Target, a DUF6630 domain-containing protein from Micrococcales: MTTSSERTDRTDDWERLCSLLEPDPEVWRSVQRTLDASSLDTDPWAALLDALDESGAIACLDTGDTGDLLVDAVTALPRIARAELATGRDVDLRAVVDVDDLTAAIAAARDVLAAVGLDLLALDEGDGDEECLPLVAVARDDVAEITALVGSLGRRLLPLA

Starting nanobody (each chain is numbered sequentially): EVQLQASGGGLVQAGGSLRLSCAASGRTISIGFMAWFRQAPGKEREFVTAIRLLSGSTSYTDSVKGRFTISRDNAKNTVYLEMNSLKPEDTAVYYCATKEGVRIRLALLPSRYKYWGQGTQVTVSS

Predicted structure:
């Protein structure tokens, strides 16, 4: 059994990771309600991914998808909308639309997002039954901290090339 | 292996109410969705509603919002569909289904569901 101090530290880490992935406080509140209502066997990673999807913060891409579907999914992400509001300018992903190879399309989108201080990360949801690449938009400055937290929590990010 | 048993269908006059049940047995899916789909004669099976198994949040197709409510009893592994203000266009065979995964976008698609119950007929007469 995890000690009370250890549980508090782990909860703080999950909360921090959640806020870095999506700063809307309702996302963490949803994760917390789930973890409070469930047994200690509930995987906090799965609860986090579930809450992120519920909030619209995950772009879901199949291996056969192309740049047009990637652009549709990425432009719908709340972090992209917030960045556009903050700058007063659209994040222009039109050059990505015609890229047929998904890996190449993601690389191109990441280049565009870098210009506005953003990046895409792929979360490992562990669902082997679906070929779905779950992308989340994050602040570029947070990528090192996110990567470190995910690793320390015993999880991993999927490589994007 | 998940087995689903749908029940509660019947004949009801327009404006009436029915409550459908979907009992799950076998392996427990904790991270996923349980959903209701319906199929009217000559039409494709269509999404009606889903509940996210972990959080309990719900989604509905527009034509049933405000009239249908999905709910869940985790202790009994059972999902309910309360149908109120029924209309003749609600007439269909209703199917419950469940899938693993976290993506609501995929939960709208019948082709993504692995486990299905037998249908239960709902008939709404004018």
């Amino acid at each position: 059994m995890t000690t009370s101090s250890e549980r508090t530290d782990r909860t703080d880490d999950w909360e921090r990771l959640c806020s870095l992935l999506e700063p809307d406080p309702e996302v963490w509140r949803s994760v917390q309600r789930t973890l409070d209502a469930s047994s200690l066997d509930t995987d906090p990673w799965a609860a986090l991914l579930d809450a992120l999807d519920e909030s619209g913060a995950i772009a879901c891409l199949d291996t056969g998808d192309t740049g047009d579907l990637l652009v549709d999914a990425v432009t719908a992400l709340p972090r992209i909308a917030r960045a556009e509001l903050a700058t007063g300018r659209d994040v222009d992903l039109r050059a990505v639309v015609d890229v047929d190879d998904l890996t190449a399309a993601i690389a191109a989108a990441r280049d565009v997002l870098a210009a506005v201080g953003l990046d895409l990360l792929a979360l490992d949801e562990g669902d082997g039954d679906e070929e779905c690449l779950p992308l989340v938009a994050v602040a570029r400055d947070d990528v090192a901290e996110i990567t470190a937290l995910v690793g320390s929590l015993g999880r991993r990010l999927l490589p994007l090339a | 292996e998940v087995q689903l048993q749908a029940s509660g269908g019947g004949l009801v006059q327009a404006g009436g109410s029915l409550r459908l049940s979907c009992a799950a047995s076998g392996r427990t899916i904790s991270i996923g969705f349980m959903a209701w789909f319906r199929q009217a004669p000559g039409k494709e099976r269509e999404f009606v509603t889903a509940i996210r198994l972990l959080s309990g949040s719900t989604s509905y197709t527009d034509s049933v919002k405000g009239r249908f409510t999905i709910s869940r009893d985790n202790a009994k592994n059972t999902v309910y569909l309360e149908m109120n203000s029924l209309k003749p266009e609600d007439t269909a065979v209703y199917y419950c289904a469940t899938k693993e995964g976290v993506r609501i976008r995929l939960a709208l698609l019948p082709s993504r569901y692995k486990y299905w119950g037998q249908g239960t007929q709902v008939t709404v007469s004018s």

All structures and binding outcomes described here are computed, not measured.

## Step 1: positions 52 and 102

Binder arginine 52 to lysine and valine 102 to arginine: predicted binding deteriorates sharply versus the starting design, which remains the running best.

Arg52, in CDR2, forms salt bridges with target Asp50 and Asp53 and a hydrogen bond to the Asp50 backbone. Val102, in CDR3, rests against target Leu49 and Asp50. The variant cannot be placed reliably. Lysine keeps the charge but may not reproduce arginine's several simultaneous bonds, and arginine may be too long for the valine site.

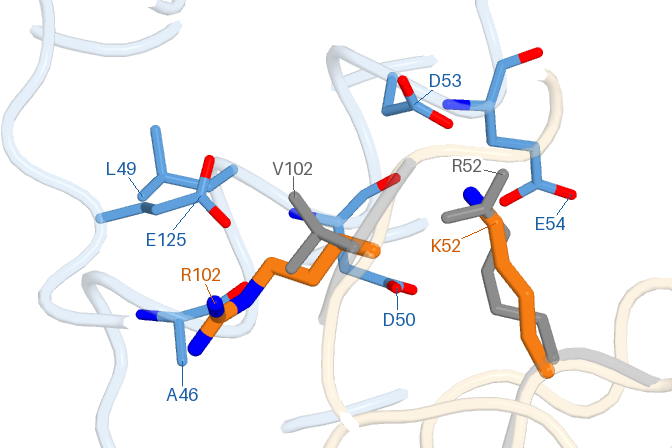
Arginine 52 to lysine and valine 102 to arginine, overlaid on the earlier pose, with old side chains gray, new ones orange and target residues, including Leu49, Asp50 and Asp53, blue. Throughout, dashed lines are the polar contacts of just the one model drawn; the discussion ignores those that don't recur across predictions.

## Step 2: positions 106 and 112

If leucine 106 to isoleucine and arginine 112 to asparagine are introduced, the predicted verdict for binding is impairment.

In CDR3, Leu106 only grazes target Glu130 and Cys132, while Arg112 pairs with target Asp62. Losing that salt bridge could matter, but the variant has no dependable pose to confirm it. Neither substitution is kept.

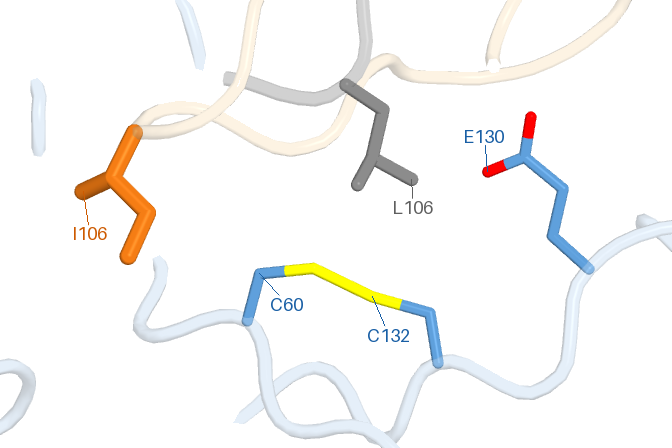
Leucine 106 to isoleucine, overlaid on the earlier pose near target Cys60, Glu130 and Cys132.

## Step 3: positions 54 and 103

In the variant with leucine 54 to arginine and arginine 103 to isoleucine, modelled recognition of the target is much better.

In CDR2, Leu54 lies against target Thr34 and Asp50. Arg54 instead makes salt bridges with target Glu26, Asp50 and Glu54 and a hydrogen bond to target Ser30, although it approaches the target's like-charged Arg33. In CDR3, Ile103 gives up arginine's salt bridge with target Glu125 but still packs against target Ile58 and Cys60, a patch that plausibly prefers a nonpolar partner. Either substitution could account for the gain, and both are carried forward.

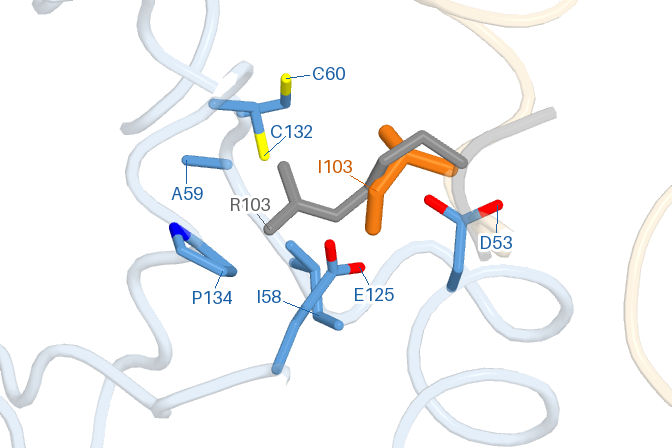
Arginine 103 to isoleucine beside target Asp53, Ile58, Cys60 and Glu125.

## Step 4: positions 30 and 112

In silico, binder serine 30 to aspartate with arginine 112 to lysine should lower affinity substantially.

The binder's Ser30, in CDR1, lightly touches target Asp41 and Thr42, and Arg112 now pairs with target Glu131. No reliable pose emerges for the variant, so repulsion between the new aspartate and target Asp41 is only a possible cause. The running best stands.

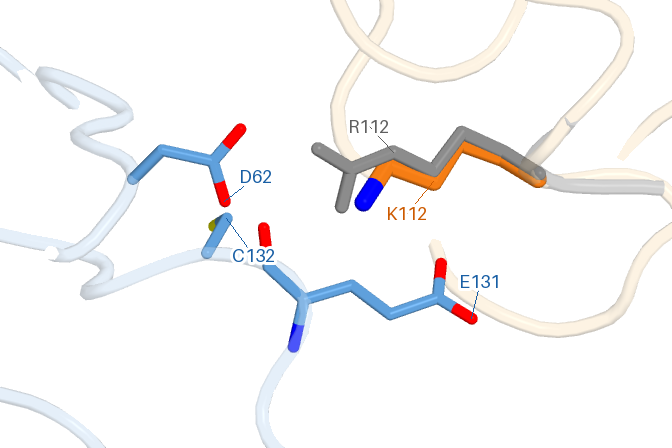
Arginine 112 to lysine, overlaid on the earlier pose near target Asp62, Glu131 and Cys132.

## Step 5: positions 57 and 105

After serine 57 to lysine and arginine 105 to methionine, the binder shows a large loss in predicted affinity relative to the running best.

Ser57, in CDR2, hydrogen-bonds to target Glu54, and Arg105, in CDR3, to the backbone of target Cys60. The variant binds in a different pose, with Lys57 skimming target Asp129 and Glu131 and Met105 against target Trp45, Ala46 and Glu125. The original bonds may help orient the nanobody, and both substitutions are dropped.

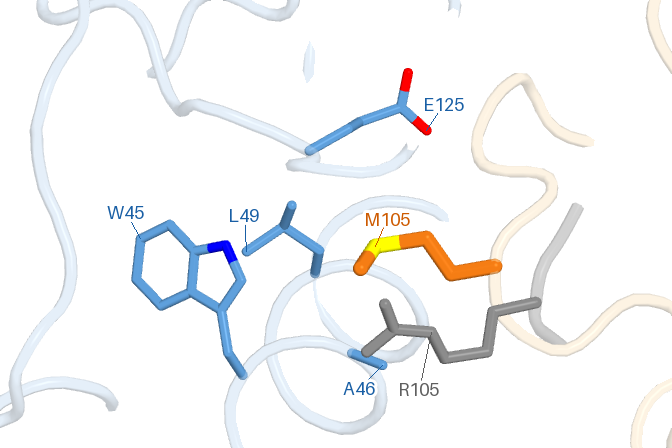
Arginine 105 to methionine near target Trp45, Ala46 and Glu125, with the old binder overlaid on the new pose.

## Step 6: positions 52 and 105

Arginine 52 to serine and arginine 105 to isoleucine: computed binding deteriorates greatly versus the running best.

Serine is too short and uncharged to replace Arg52 at target Asp50 and Asp53, and an isoleucine side chain cannot hydrogen-bond to the target's Cys60 backbone. These losses are inferred, since the variant's placement is uncertain. The pair is discarded.

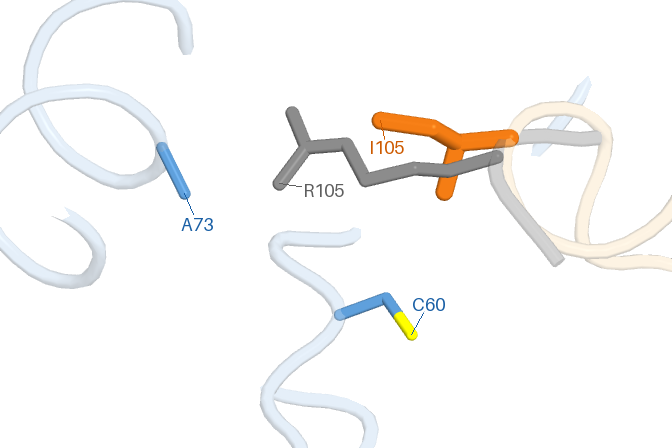
Arginine 105 to isoleucine, overlaid on the earlier pose near target Cys60 and Ala73.

## Step 7: positions 104 and 106

If isoleucine 104 to glutamate and leucine 106 to tyrosine are introduced, binding is expected to improve.

Tyr106 keeps leucine's packing against target Cys60 and Cys132, extends to Asp62 and Glu130, and hydrogen-bonds to Asp62. A ring tipped with a hydroxyl seems suited to this partly nonpolar, partly acidic surface. Glu104 retains isoleucine's backbone hydrogen bond to target Asp53 but brings a like charge close to it. The contacts point to tyrosine as the contributor, though it is not tested alone. Both substitutions enter the running best.

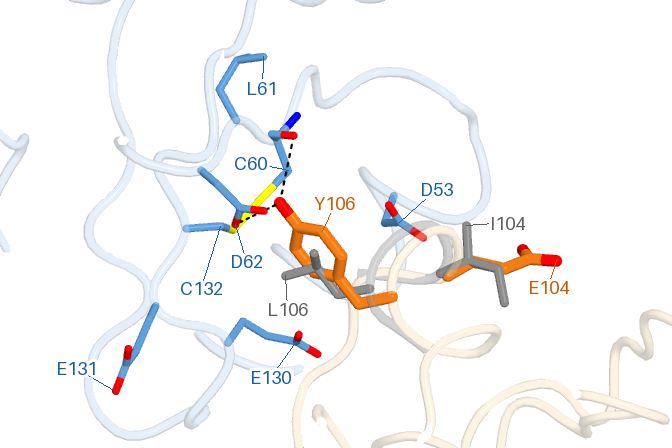
Isoleucine 104 to glutamate and leucine 106 to tyrosine beside target Asp53, Cys60, Asp62 and Cys132.

## Step 8: positions 54 and 103

In the variant with arginine 54 to leucine and isoleucine 103 to phenylalanine, predicted recognition is better.

Like isoleucine, Phe103 covers target Asp53, Ile58 and Cys60, but it also reaches Glu125, Glu131, Cys132 and Pro134. Target Glu131 gains hydrogen bonds from the backbones of binder Val102 and Phe103, a salt bridge with Lys99 and packing from Tyr106. The restored Leu54 trades arginine's salt bridges for packing against target Ala47 and Asp50. The broader CDR3 fit may outweigh those lost bridges. Both substitutions are carried forward.

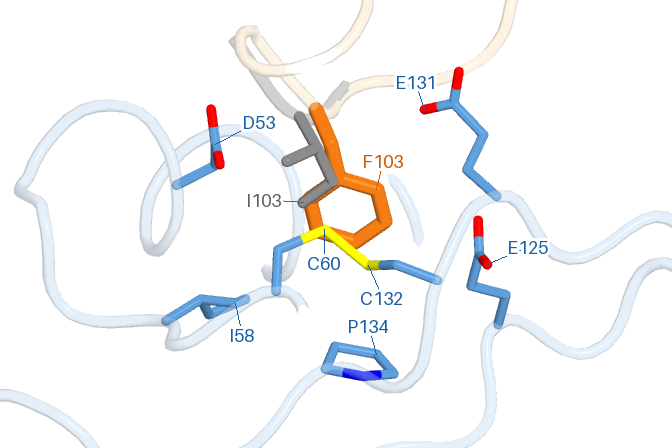
Isoleucine 103 to phenylalanine among target Ile58, Cys60, Glu131, Cys132 and Pro134.

## Step 9: positions 31 and 102

In silico, isoleucine 31 to threonine with valine 102 to phenylalanine should lower affinity.

Ile31, in CDR1, sits against target Thr42, Ala46 and Asp50, whereas the smaller, polar threonine scarcely reaches Ala46. Phe102 adds contact with target Ala46 and Glu125, but hydrogen bonds from binder Ser30 to target Thr42 and from binder Phe103 to target Glu131 disappear. The added bulk may displace neighbouring residues. Neither substitution is retained.

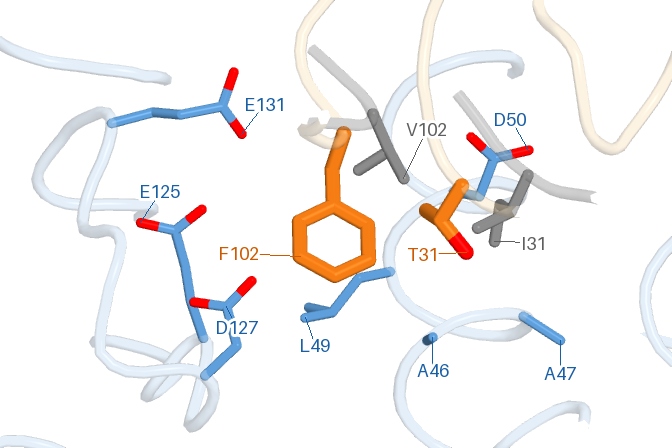
Isoleucine 31 to threonine and valine 102 to phenylalanine near target Ala46, Leu49, Asp50 and Glu125.

## Step 10: positions 54 and 103

After leucine 54 to histidine and phenylalanine 103 to leucine, the binder shows a steep loss in computed affinity.

His54 exchanges packing against target Ala47 and Asp50 for a hydrogen bond to target Ser30. Leu103 stays in place but loses target Pro134 and Glu131, and Glu131 also loses its interactions with binder Lys99, Val102 and Tyr106. Hydrophobicity alone may not replace the ring's reach, although histidine could share the blame. The running best is unchanged.

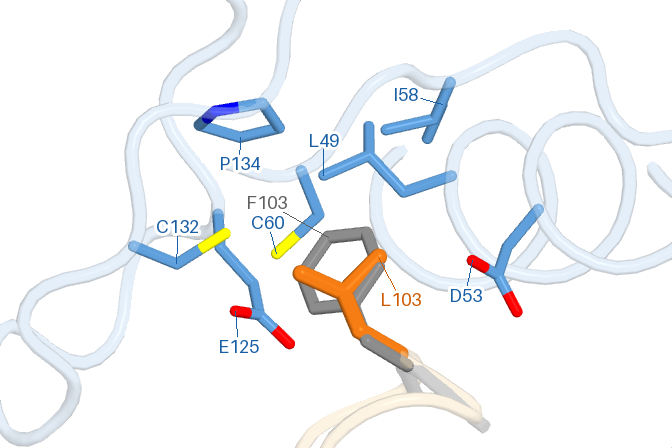
Phenylalanine 103 to leucine beside target Ile58, Cys60, Cys132 and Pro134.

## Step 11: positions 103 and 112

Phenylalanine 103 to lysine and arginine 112 to isoleucine: modelled binding deteriorates severely versus the running best.

Lys103 forms a salt bridge with target Asp62 but keeps only Cys60 among the ring's packing partners. The pose shifts, and binder Lys99 parts from target Glu131. Arg112 is by now marginal and Ile112 makes no lasting contact, so loss of the ring is the likelier cause. Neither is kept.

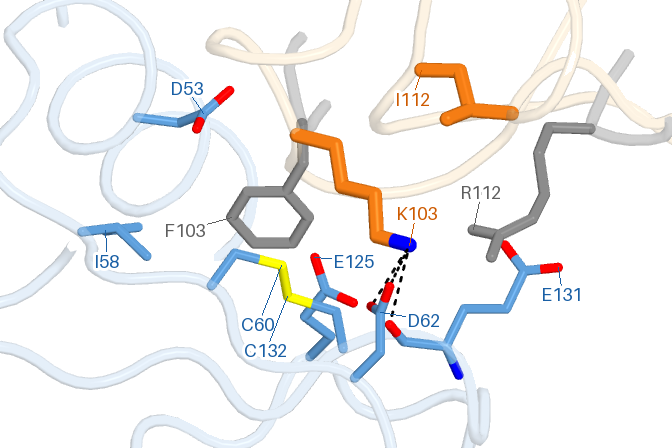
Phenylalanine 103 to lysine and arginine 112 to isoleucine, with target Ile58, Cys60, Asp62 and Glu131.

## Step 12: positions 30 and 103

If serine 30 to proline and phenylalanine 103 to glutamate are introduced into the binder, the predicted verdict is strong impairment.

Proline lacks the hydroxyl that bonds to target Thr42 and only brushes target Ala46. Glu103 touches target Cys60 and Cys132 and makes a backbone hydrogen bond to Asp53, but its charge lies near target Asp62. The pose shifts, plausibly through repulsion and reduced packing, and the variant is set aside.

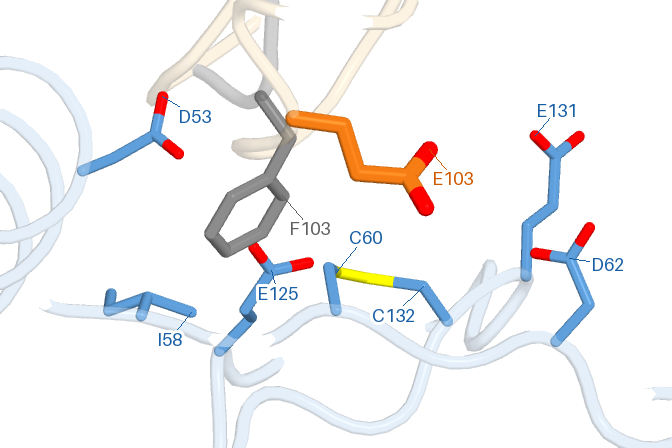
Phenylalanine 103 to glutamate near target Asp53, Cys60, Asp62 and Cys132.

## Step 13: positions 30 and 52

In the variant with binder serine 30 to glycine and arginine 52 to serine, computed recognition is much poorer.

Neither new residue holds a stable contact. The hydrogen bond to target Thr42 goes, as does arginine's whole network with target Asp50, Asp53 and Glu54. Every replacement of Arg52 so far accompanies a large predicted loss, suggesting an anchoring role, though none is tested alone. Both substitutions are dropped.

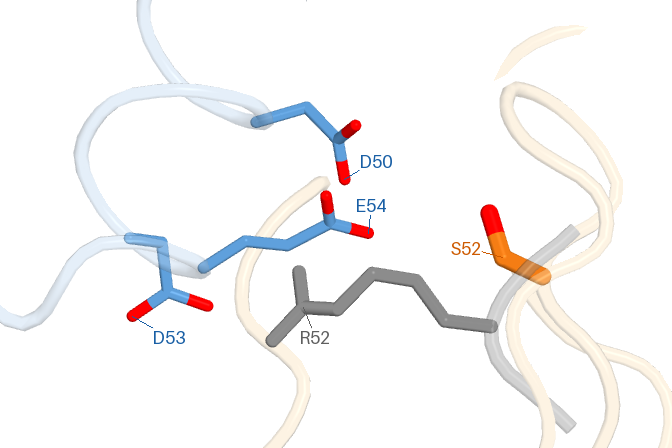
Arginine 52 to serine facing target Asp50, Asp53 and Glu54.

## Step 14: positions 102 and 106

In silico, valine 102 to leucine with tyrosine 106 to arginine should greatly lower affinity.

Leu102 still meets target Leu49 and Asp50 and adds Glu125, but loses the backbone hydrogen bond to target Glu131. Arg106 forms a salt bridge with target Asp62 while forfeiting tyrosine's packing against Cys60, Glu131 and Cys132. A complementary charge apparently does not repay these losses, and the running best stands.

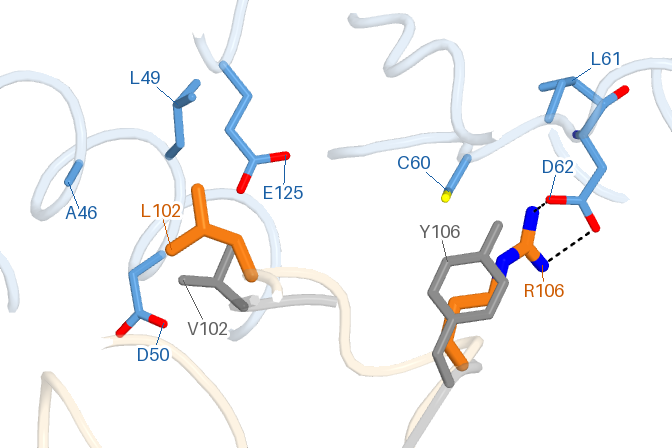
Valine 102 to leucine and tyrosine 106 to arginine near target Leu49, Asp50, Cys60 and Asp62.

## Step 15: positions 105 and 106

After arginine 105 to methionine and tyrosine 106 to histidine, the binder is expected to lose affinity relative to the running best.

Arg105 now bridges target Asp62 and Asp65 as well as bonding to the Cys60 backbone, whereas neutral methionine merely leans on Cys60. His106 hydrogen-bonds to target Asp62 and Glu130 but no longer covers Cys60 or Glu131. Lost charge pairing and a smaller ring may both contribute. The pair is discarded.

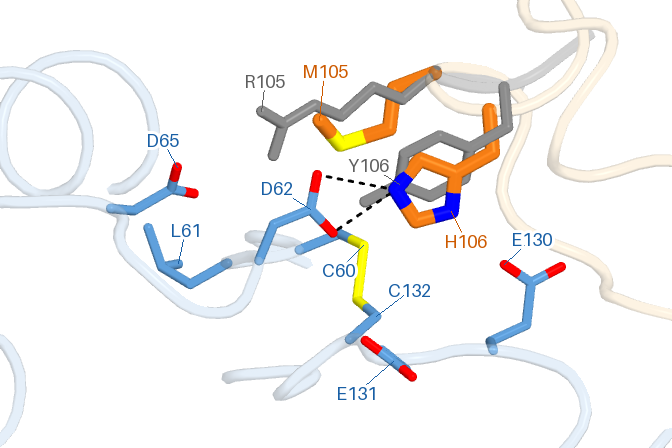
Arginine 105 to methionine and tyrosine 106 to histidine beside target Cys60, Asp62, Asp65 and Glu130.

## Step 16: positions 31 and 102

Isoleucine 31 to asparagine and valine 102 to histidine: predicted binding deteriorates sharply versus the running best.

Asn31 reduces isoleucine's packing to a faint contact with target Ala46. His102 meets target Ala46 and Leu49 and hydrogen-bonds to Asp50, but loses the backbone bond to Glu131. Target Asp50 also loses its backbone bond with binder Arg52 and its packing with Leu54, suggesting that these polar replacements disturb the surrounding fit. Neither is kept.

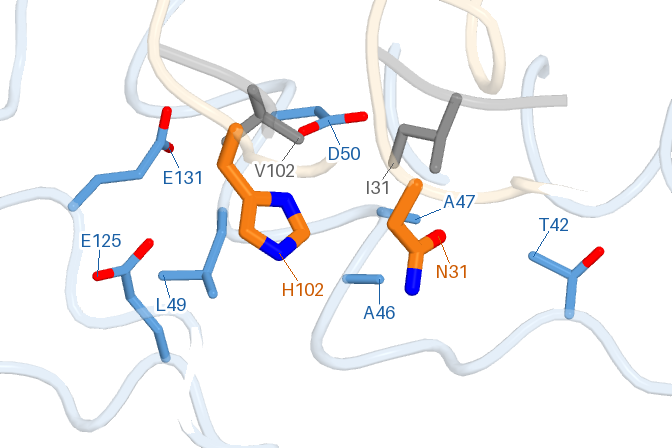
Isoleucine 31 to asparagine and valine 102 to histidine near target Thr42, Ala46, Leu49 and Asp50.

## Overall best design

The best design comes from step 8 and is predicted to bind far better than the start. Its net substitutions, all in CDR3, are arginine 103 to phenylalanine, isoleucine 104 to glutamate and leucine 106 to tyrosine, and its interface is modelled with confidence.

Sequence: EVQLQASGGGLVQAGGSLRLSCAASGRTISIGFMAWFRQAPGKEREFVTAIRLLSGSTSYTDSVKGRFTISRDNAKNTVYLEMNSLKPEDTAVYYCATKEGVFERYALLPSRYKYWGQGTQVTVSS

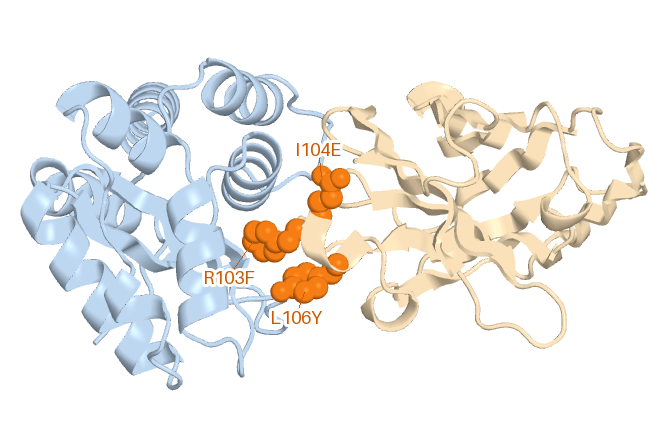
The whole final complex, with the target pale blue, the binder pale orange and side chains that differ from the start as orange spheres.

The predictions favor aromatic packing flanked by well-placed positive charges, although paired substitutions leave each position's role an inference. On the binder, they favor phenylalanine at 103 across target Ile58, Cys60, Cys132 and Pro134, and tyrosine at 106 to pack alongside and bond to target Asp62. Arginine suits position 52, facing target Asp50 and Asp53, and position 105, facing target Asp62 and Asp65.

Aliphatic binder residues Ile31, Leu54 and Val102 cover the target helix around Ala46 to Asp50. Small hydroxyl side chains bond from binder position 30 to target Thr42, and from 55 and 57 to target Glu54. Binder Lys99 and the backbone at 102 and 103 hold target Glu131, while 104 bonds through its backbone, with no evident need for an acid.

The predictions disfavor a charged or smaller residue in place of Phe103, anything bulkier than valine at 102, polar residues at 31, and removal of Arg52 or Arg105. Even on this acidic surface, they do not favor a new salt bridge bought at the cost of aromatic packing.